User: How does a nanobody grip a surface that mixes exposed carboxylates with aromatic and aliphatic side chains? The target is a bacterial dihydrofolate reductase.

Target: MRKVIVNIAVSLDGYIAHEDGNIDWLSMVEVPGEDYGYATFYDTIDTVVMGRKTYEKLLSFGIPYPHSQKQSYIISKTLSGSKNQSIVFFNGDVKTLVTDLKQLDGKDIFIDGGAQLVQSLLKEKLIDNIVISTIPVLLGGGIRLFNGELPFQKLQLLRTKSFDSGLVQFHYTLV

Starting nanobody: QVQLQESGGGLVQAGGSLRLSCAASGNPYALSFAGWYRQAPGKEREFVAAILLFSPTLYADSVKGRFTISRDNAKNTVYLQMNSLKPEDTAVYYCASLYYGYWGQGTQVTVSS

Folding the sequences together gives this model.
């Protein structure tokens, strides 16, 4: 069965971005030649699910859509239908979408944020694995990855790795 | 205040190489998500390359295999190495700080036949 995976960077104090969505602080852990396992992870997935705000932020840069070689679902309350062969706007129940995707043959499913989408899928128990890259910074405010509305949920540590940059990566499965 | 300054443009013959630099001042993270864009006379500004964190670098199809974007965080500088230049690459090249929306003043690249 396909796994639903969150792979996301977070400040030590639990934020994924400044309040305005800015993530420039992630550059402090950039090291030439080091991708923290991203390429290996990316090869394990064939599907990306993200929120509309995340998608619109990417487009605002005026860059090519970075996941054009994968199947993408953009979660939106107002848009629906296919933008092209690889991008679908989904205006339905995200629980139903992810449940249906898990029943299909394929590689794993990448949940590319934002925090609201992650929190929604956690409440529905639809996340199988969480990869957290903890960045050695205190943001002091911003968008929390996990808010106070999530139910109690135990995690099992699968592995961890620390890097000379100060980034510490945790791989968890939900139990 | 953030300022972006491009340099390294000039006149070069087709098949030649140039290396553009974009130095940022005022914010050490201004180029954490950075891009190069270009504008030929009478045309709209077009995307050339972007360097992001935790994602592959991105290139326009017209420059793939010929251009390479890189970043030196210690110098707060982004580079565009341009090889196998063609007359079609003639444009003003702009550096951008993607999340902040800052743009440099541009540097002219002219590729003669």
């Amino acid at each position: 069965m396909r796994k639903v995976i969150v792979n996301i960077a977070v400040s030590l104090d639990g934020y994924i971005a400044h309040e305005d969505g800015n993530i420039d602080w992630l550059s402090m852990v950039e090291v030439p030649g080091e991708d923290y396992g991203y390429a290996t992870f990316y090869d394990t997935i064939d599907t990306v699910v993200m929120g509309r705000k995340t998608y619109e932020k990417l487009l605002s840069f005026g860059i090519p859509y970075p996941h054009s070689q994968k199947q993408s679902y953009i979660i939106s309350k107002t848009l629906s239908g296919s933008k092209n062969q690889s991008i679908v706007f989904f205006n339905g129940d995200v629980k139903t979408l992810v449940t249906d995707l898990k029943q299909l043959d394929g590689k794993d499913i990448f949940i590319d944020g934002g925090a609201q989408l992650v929190q929604s899928l956690l409440k529905e128990k639809l996340i199988d694995n969480i990869v957290i890259s903890t960045i050695p910074v205190l943001l002091g405010g911003g968008i929390r990855l996990f808010n106070g509305e999530l139910p109690f949920q135990k995690l099992q540590l699968l592995r961890t790795k620390s890097f000379d940059s100060g980034l510490v990566q945790f791989h968890y499965t939900l139990v | 205040q953030v300022q972006l300054q491009e340099s390294g443009g000039g006149l070069v013959q087709a098949g030649g190489s140039l290396r553009l630099s974009c130095a940022a001042s005022g914010n050490p993270y201004a180029l954490s998500f950075a891009g190069w864009y270009r504008q030929a006379p009478g045309k709209e500004r077009e995307f050339v390359a972007a360097i992001l964190l935790f994602s592959p670098t991105l290139y326009a199809d017209s420059v793939k295999g010929r251009f390479t974007i890189s970043r030196d965080n210690a110098k707060n500088t982004v580079y565009l190495q341009m090889n196998s230049l063609k007359p079609e690459d003639t444009a003003v090249y702009y550096c951008a700080s993607l999340y902040y929306g800052y743009w440099g003043q541009g540097t002219q690249v002219t590729v003669s036949s």

Model: It needs polar partners for the acids and well-fitting nonpolar groups for the rest. All structures and binding effects here are computed, and no design has been made or assayed. Numbering is sequential along each chain rather than by an antibody scheme.

User: The first round is F33N/L53D/Y100G. The binder's Phe33 touches the target's Ile23, its Leu53 lies against Leu26, Ser27 and Glu30, and its Tyr100 hydrogen-bonds to Asp24. What happens?

Model: A large predicted loss, with no reliable binding mode. Stripping away nonpolar surface and placing an acid near the target's Glu30 may both contribute.

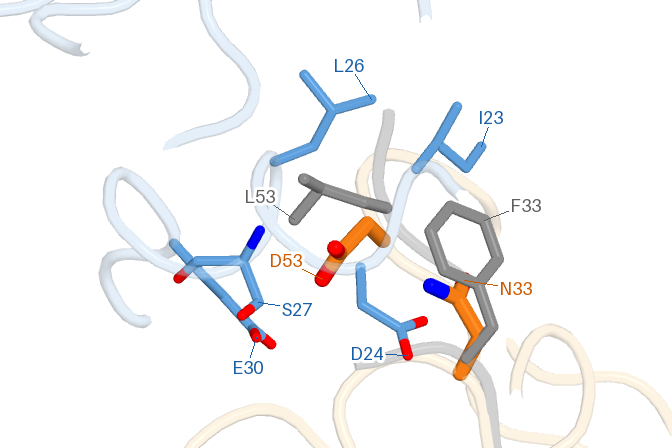
L53D and F33N near the target's Ile23, Leu26 and Glu30, with old side chains gray, new ones orange and target residues blue. The close-ups each come from a single predicted structure, whose polar contacts are dashed; the text counts only contacts that most of the models share.

User: And F33Y/I51M/L58V/L98Y? In that order, the old residues touch the target's Ile23, Glu30 (faintly), Ile63 and Phe61.

Model: Predicted binding is essentially unchanged, so the starting sequence remains the working design. Tyr33 keeps the target's Ile23, Met51 has no lasting partner, Val58 shifts to Pro64 and Pro66, and Tyr98 adds Ile63. Small effects may cancel.

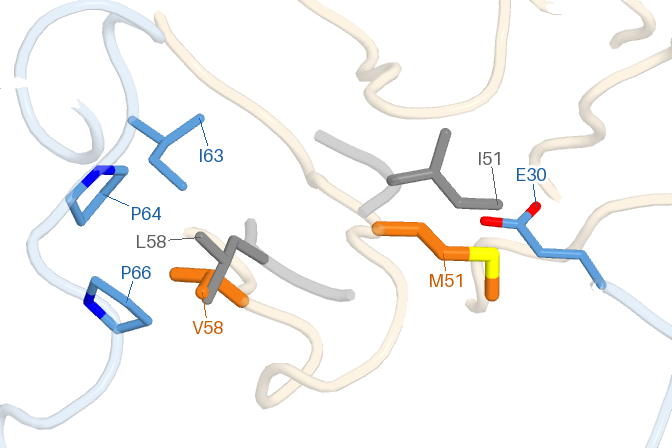
L58V and I51M with the target's Glu30, Ile63, Pro64 and Pro66.

User: What about Y29N/S32A/L58V/Y99F? In CDR1, Tyr29 rests on the target's Asp24 and Met28, and Ser32 hydrogen-bonds to the Asp24 backbone. Leu58 meets Ile63, while CDR3's Tyr99 covers Ile23, Lys57 and Phe61.

Model: The predicted effect is negative. No dependable complex emerges, leaving the cause unresolved.

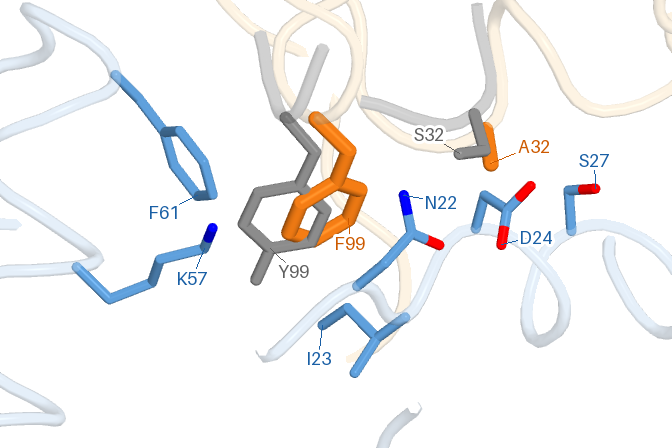
Y99F and S32A near the target's Ile23, Asp24, Ser27 and Phe61.

User: And S32H alone, where serine nestles against the target's Asp24 and Ser27?

Model: It is predicted to impair binding, and the nanobody's placement becomes uncertain. An imidazole ring probably needs more room than this spot offers.

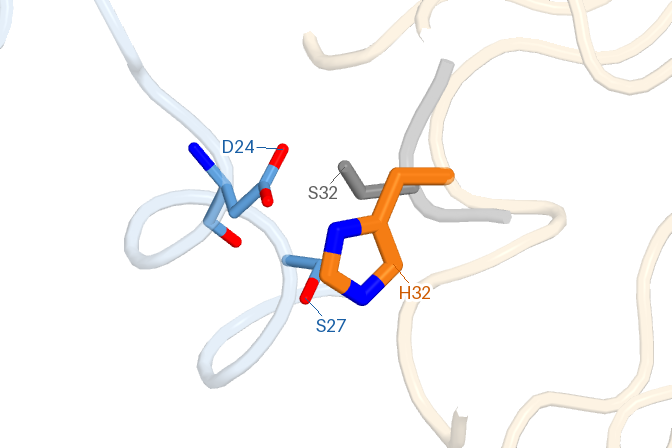
S32H beside the target's Asp24 and Ser27.

User: Next is I51L/L58Y/Y100F. Ile51 grazes the target's Glu30, Leu58 touches Ile63, and Tyr100 bonds to Asp24.

Model: A predicted loss, without a trustworthy structure. Crowding by the binder's Tyr58 or removal of the hydroxyl at 100 could matter, but neither is isolated.

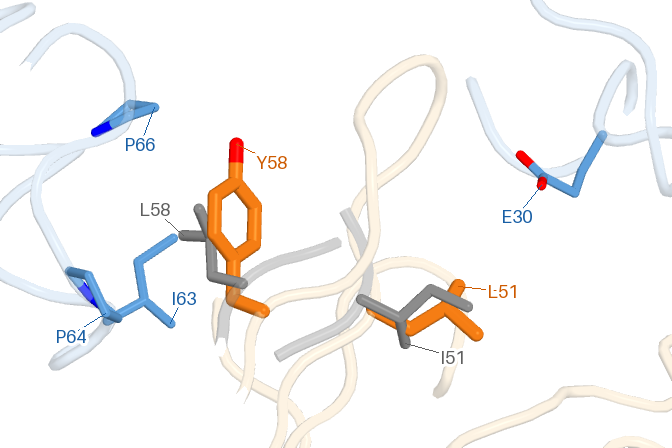
L58Y and I51L with the target's Glu30, Ile63, Pro64 and Pro66.

User: How does L53T/F54W/Y59W/Y99M fare? In CDR2, Leu53 lies along the target's Leu26, Ser27 and Glu30, Phe54 meets Leu26, Val29, Tyr36 and Leu167, and Tyr59 has no steady partner. Tyr99 covers Ile23, Lys57 and Phe61.

Model: The predicted effect is neutral. Trp54 extends to the target's Ala9, Ser133 and Ile135, but Thr53 keeps only Leu26, Met99 touches just Asn22 and Ile23, and Trp59 stays unengaged. Deeper packing may offset thinner contact elsewhere.

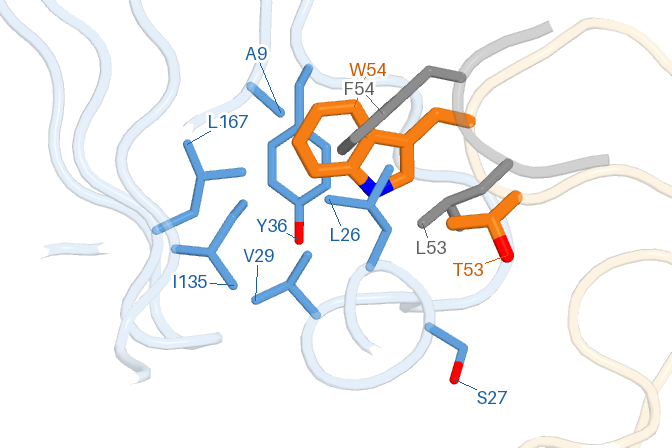
F54W and L53T among the target's Ala9, Leu26, Val29, Tyr36 and Leu167.

User: And F33I/L98I/Y99F? Phe33 touches the target's Ile23, Leu98 touches Phe61, and Tyr99 touches both.

Model: The combination is predicted to impair binding and yields no convincing arrangement. All the replacements are hydrophobic, so shape or the missing hydroxyl may be responsible.

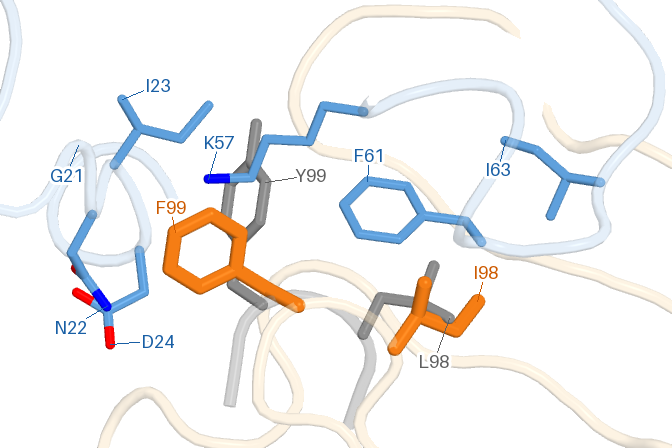
Y99F and L98I near the target's Ile23, Lys57, Phe61 and Ile63.

User: What of F33W/L53F/Y99M/Y100L? Phe33 and Tyr99 share the target's Ile23, Leu53 lies by Leu26, Ser27 and Glu30, and Tyr100 bonds to Asp24.

Model: Predicted binding holds level. Trp33 adds the target's Leu58 and Phe61, Phe53 adds Val29, and Met99 keeps the tyrosine's partners. Leu100 only brushes Asn22 and Asp24, so the hydrogen bond seems dispensable here, perhaps because extra packing compensates.

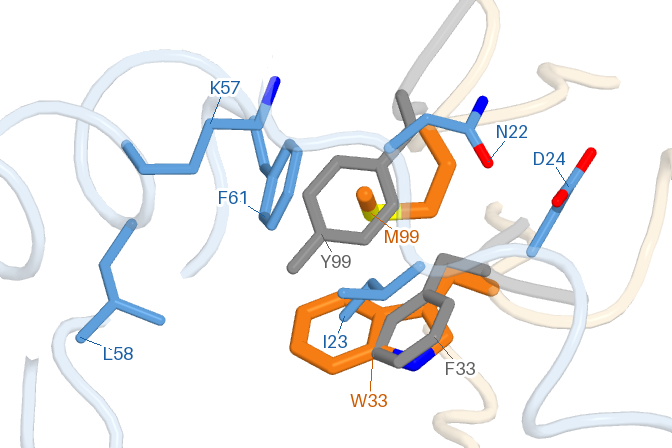
Y99M and F33W by the target's Ile23, Lys57, Leu58 and Phe61.

User: Then Y29L/F54I/S55L? Tyr29 rests on the target's Asp24 and Met28, Phe54 sits among Leu26, Val29, Tyr36 and Leu167, and Ser55 skims Tyr38.

Model: No appreciable change is predicted. Leu29 retains the target's Asp24, Ile54 loses the ring's partners, and Leu55 settles against Tyr38. Contact at the binder's position 55 may make up for the loss at 54.

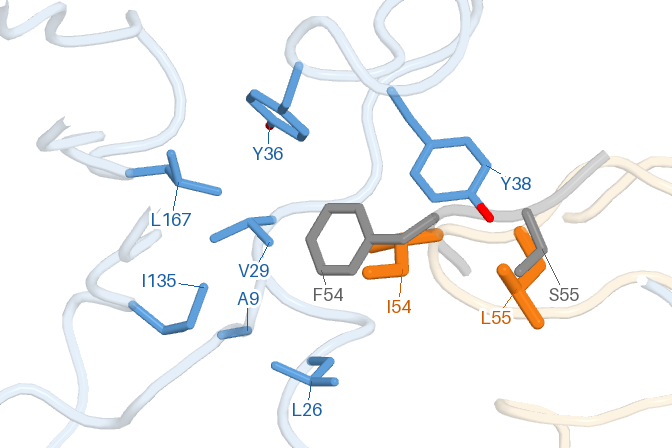
F54I and S55L near the target's Val29, Tyr36, Tyr38 and Leu167.

User: And S32T/L58R/Y100E? Ser32 and Tyr100 both hydrogen-bond to the target's Asp24, and Leu58 touches Ile63.

Model: The predicted effect is strongly negative, with no credible docked structure. Glutamate could repel the target's Asp24, arginine suits a nonpolar patch poorly, and threonine may crowd its neighbors.

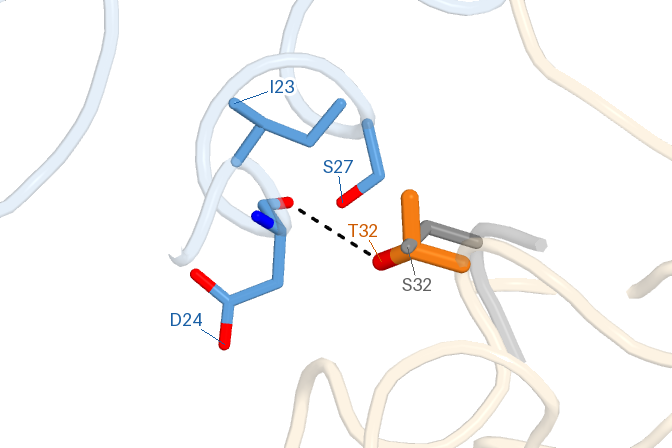
S32T beside the target's Ile23, Asp24 and Ser27.

User: What does L58V do alone, replacing the leucine against the target's Ile63?

Model: It is predicted to improve binding and gives the new working design. Val58 meets the target's Pro64 and Pro66. The binder's Phe33 trades Ile23 for Phe61 and Ile63, and framework Tyr37 bonds to the Gly62 backbone. The shorter side chain may let the nanobody reseat along this target loop.

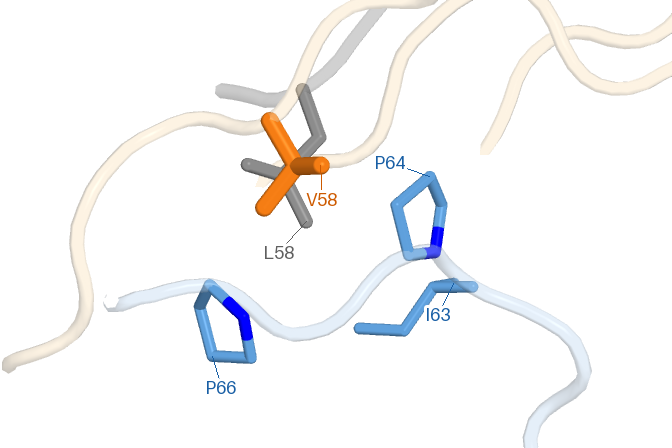
L58V with the target's Ile63, Pro64 and Pro66.

User: On that background, what about Y29H/S32A/F33L/L52Q? Tyr29 now touches the target's Met28, Ser32 touches Asp24, Phe33 meets Phe61 and Ile63, and Leu52 meets Ile23.

Model: A predicted gain, and the whole set carries forward. His29 hydrogen-bonds to the target's Ser27 and Asp24 backbone and leans on Trp25. Ala32 keeps Asp24, Leu33 keeps Phe61, and Gln52 makes only glancing contact. CDR1 may fit better, though no single substitution can be credited.

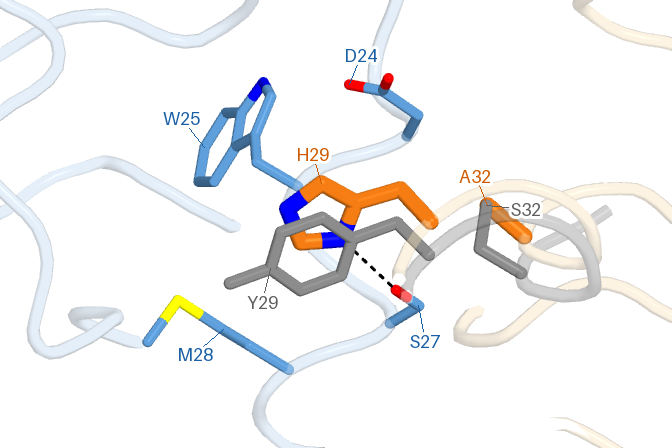
Y29H and S32A near the target's Asp24, Trp25, Ser27 and Met28.

User: Next is H29Y/S55M/V58L. His29 has those hydrogen bonds, Ser55 skims the target's Tyr38 and Pro66, and Val58 touches Pro64 and Pro66.

Model: The predicted effect is positive, making this the working design. Tyr29 returns to the target's Asp24 and Met28, Met55 presses on Pro66, and Leu58 spans Ile63, Pro64 and Pro66. Fuller coverage of the prolines is a plausible reason. Valine's earlier advantage may depend on its neighbors.

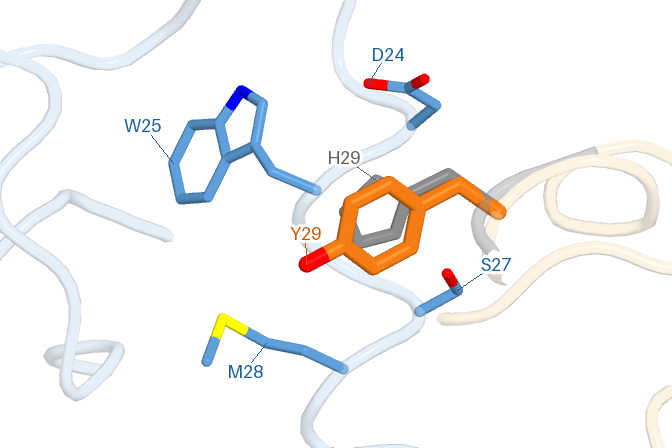
H29Y beside the target's Asp24, Trp25, Ser27 and Met28.

User: And Y29F, changing the ring that rests on the target's Asp24 and Met28?

Model: Predicted binding is much the same, so tyrosine stays. Phe29 touches the target's Asp24 and Trp25, suggesting the hydroxyl contributes little.

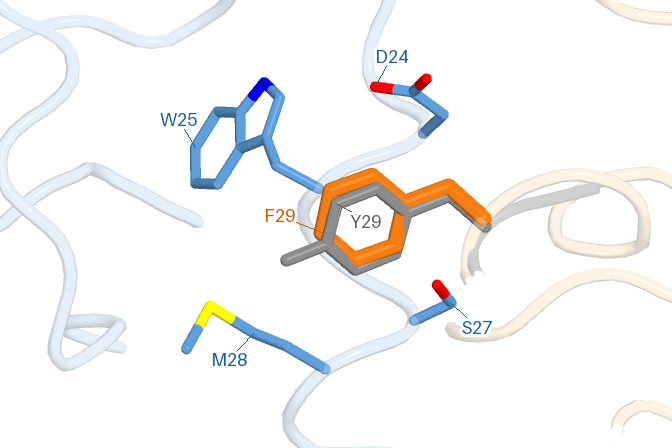
Y29F with the target's Asp24, Trp25 and Met28.

User: What about Y29H, from the same tyrosine on the target's Asp24 and Met28?

Model: Again the predicted effect is neutral, and tyrosine stays. His29 keeps both partners and hydrogen-bonds to the target's Ser27, without evident benefit. The gain from H29Y/S55M/V58L therefore probably comes from position 55, 58 or both.

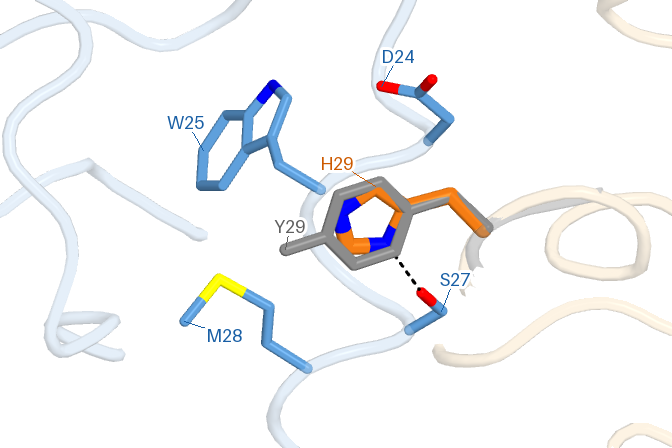
Y29H with the target's Asp24, Ser27 and Met28.

User: Which design is best overall?

Model: The one produced by H29Y/S55M/V58L. It differs from the start by S32A/F33L/L52Q/S55M, with a large predicted gain and a confidently modelled interface.

Final nanobody: QVQLQESGGGLVQAGGSLRLSCAASGNPYALALAGWYRQAPGKEREFVAAIQLFMPTLYADSVKGRFTISRDNAKNTVYLQMNSLKPEDTAVYYCASLYYGYWGQGTQVTVSS

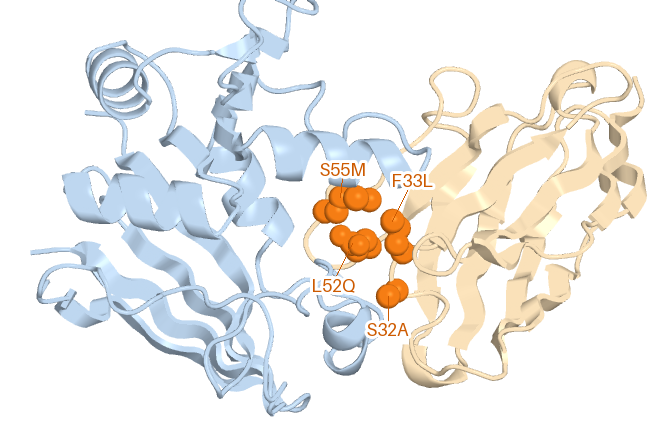
The final complex, with the target pale blue, the binder pale orange and side chains that differ from the start as orange spheres.

User: So what does this target want from a binder?

Model: The predictions favor nonpolar coverage of the target's stretch from Phe61 to Pro66, supplied by the binder's Leu33, Phe47, Met55, Pro56, Leu58 and Tyr99. The binder's Phe54 fills the space by the target's Ala9, Tyr36 and Tyr38, though other hydrophobic residues are tolerated there in combination.

Polar anchors complete the modelled interface: framework Arg71 forms a salt bridge with the target's Glu30, Tyr100 bonds to Asp24, and Tyr37 and Asn73 bond to the target backbone. The binder's position 29 accepts tyrosine, phenylalanine or histidine, while 32 appears to need something small, such as alanine or serine.

The predictions disfavor histidine at 32. With less certainty, since these appear only in combinations, they also disfavor acids at 53 or 100, arginine or tyrosine at 58, and phenylalanine at 99.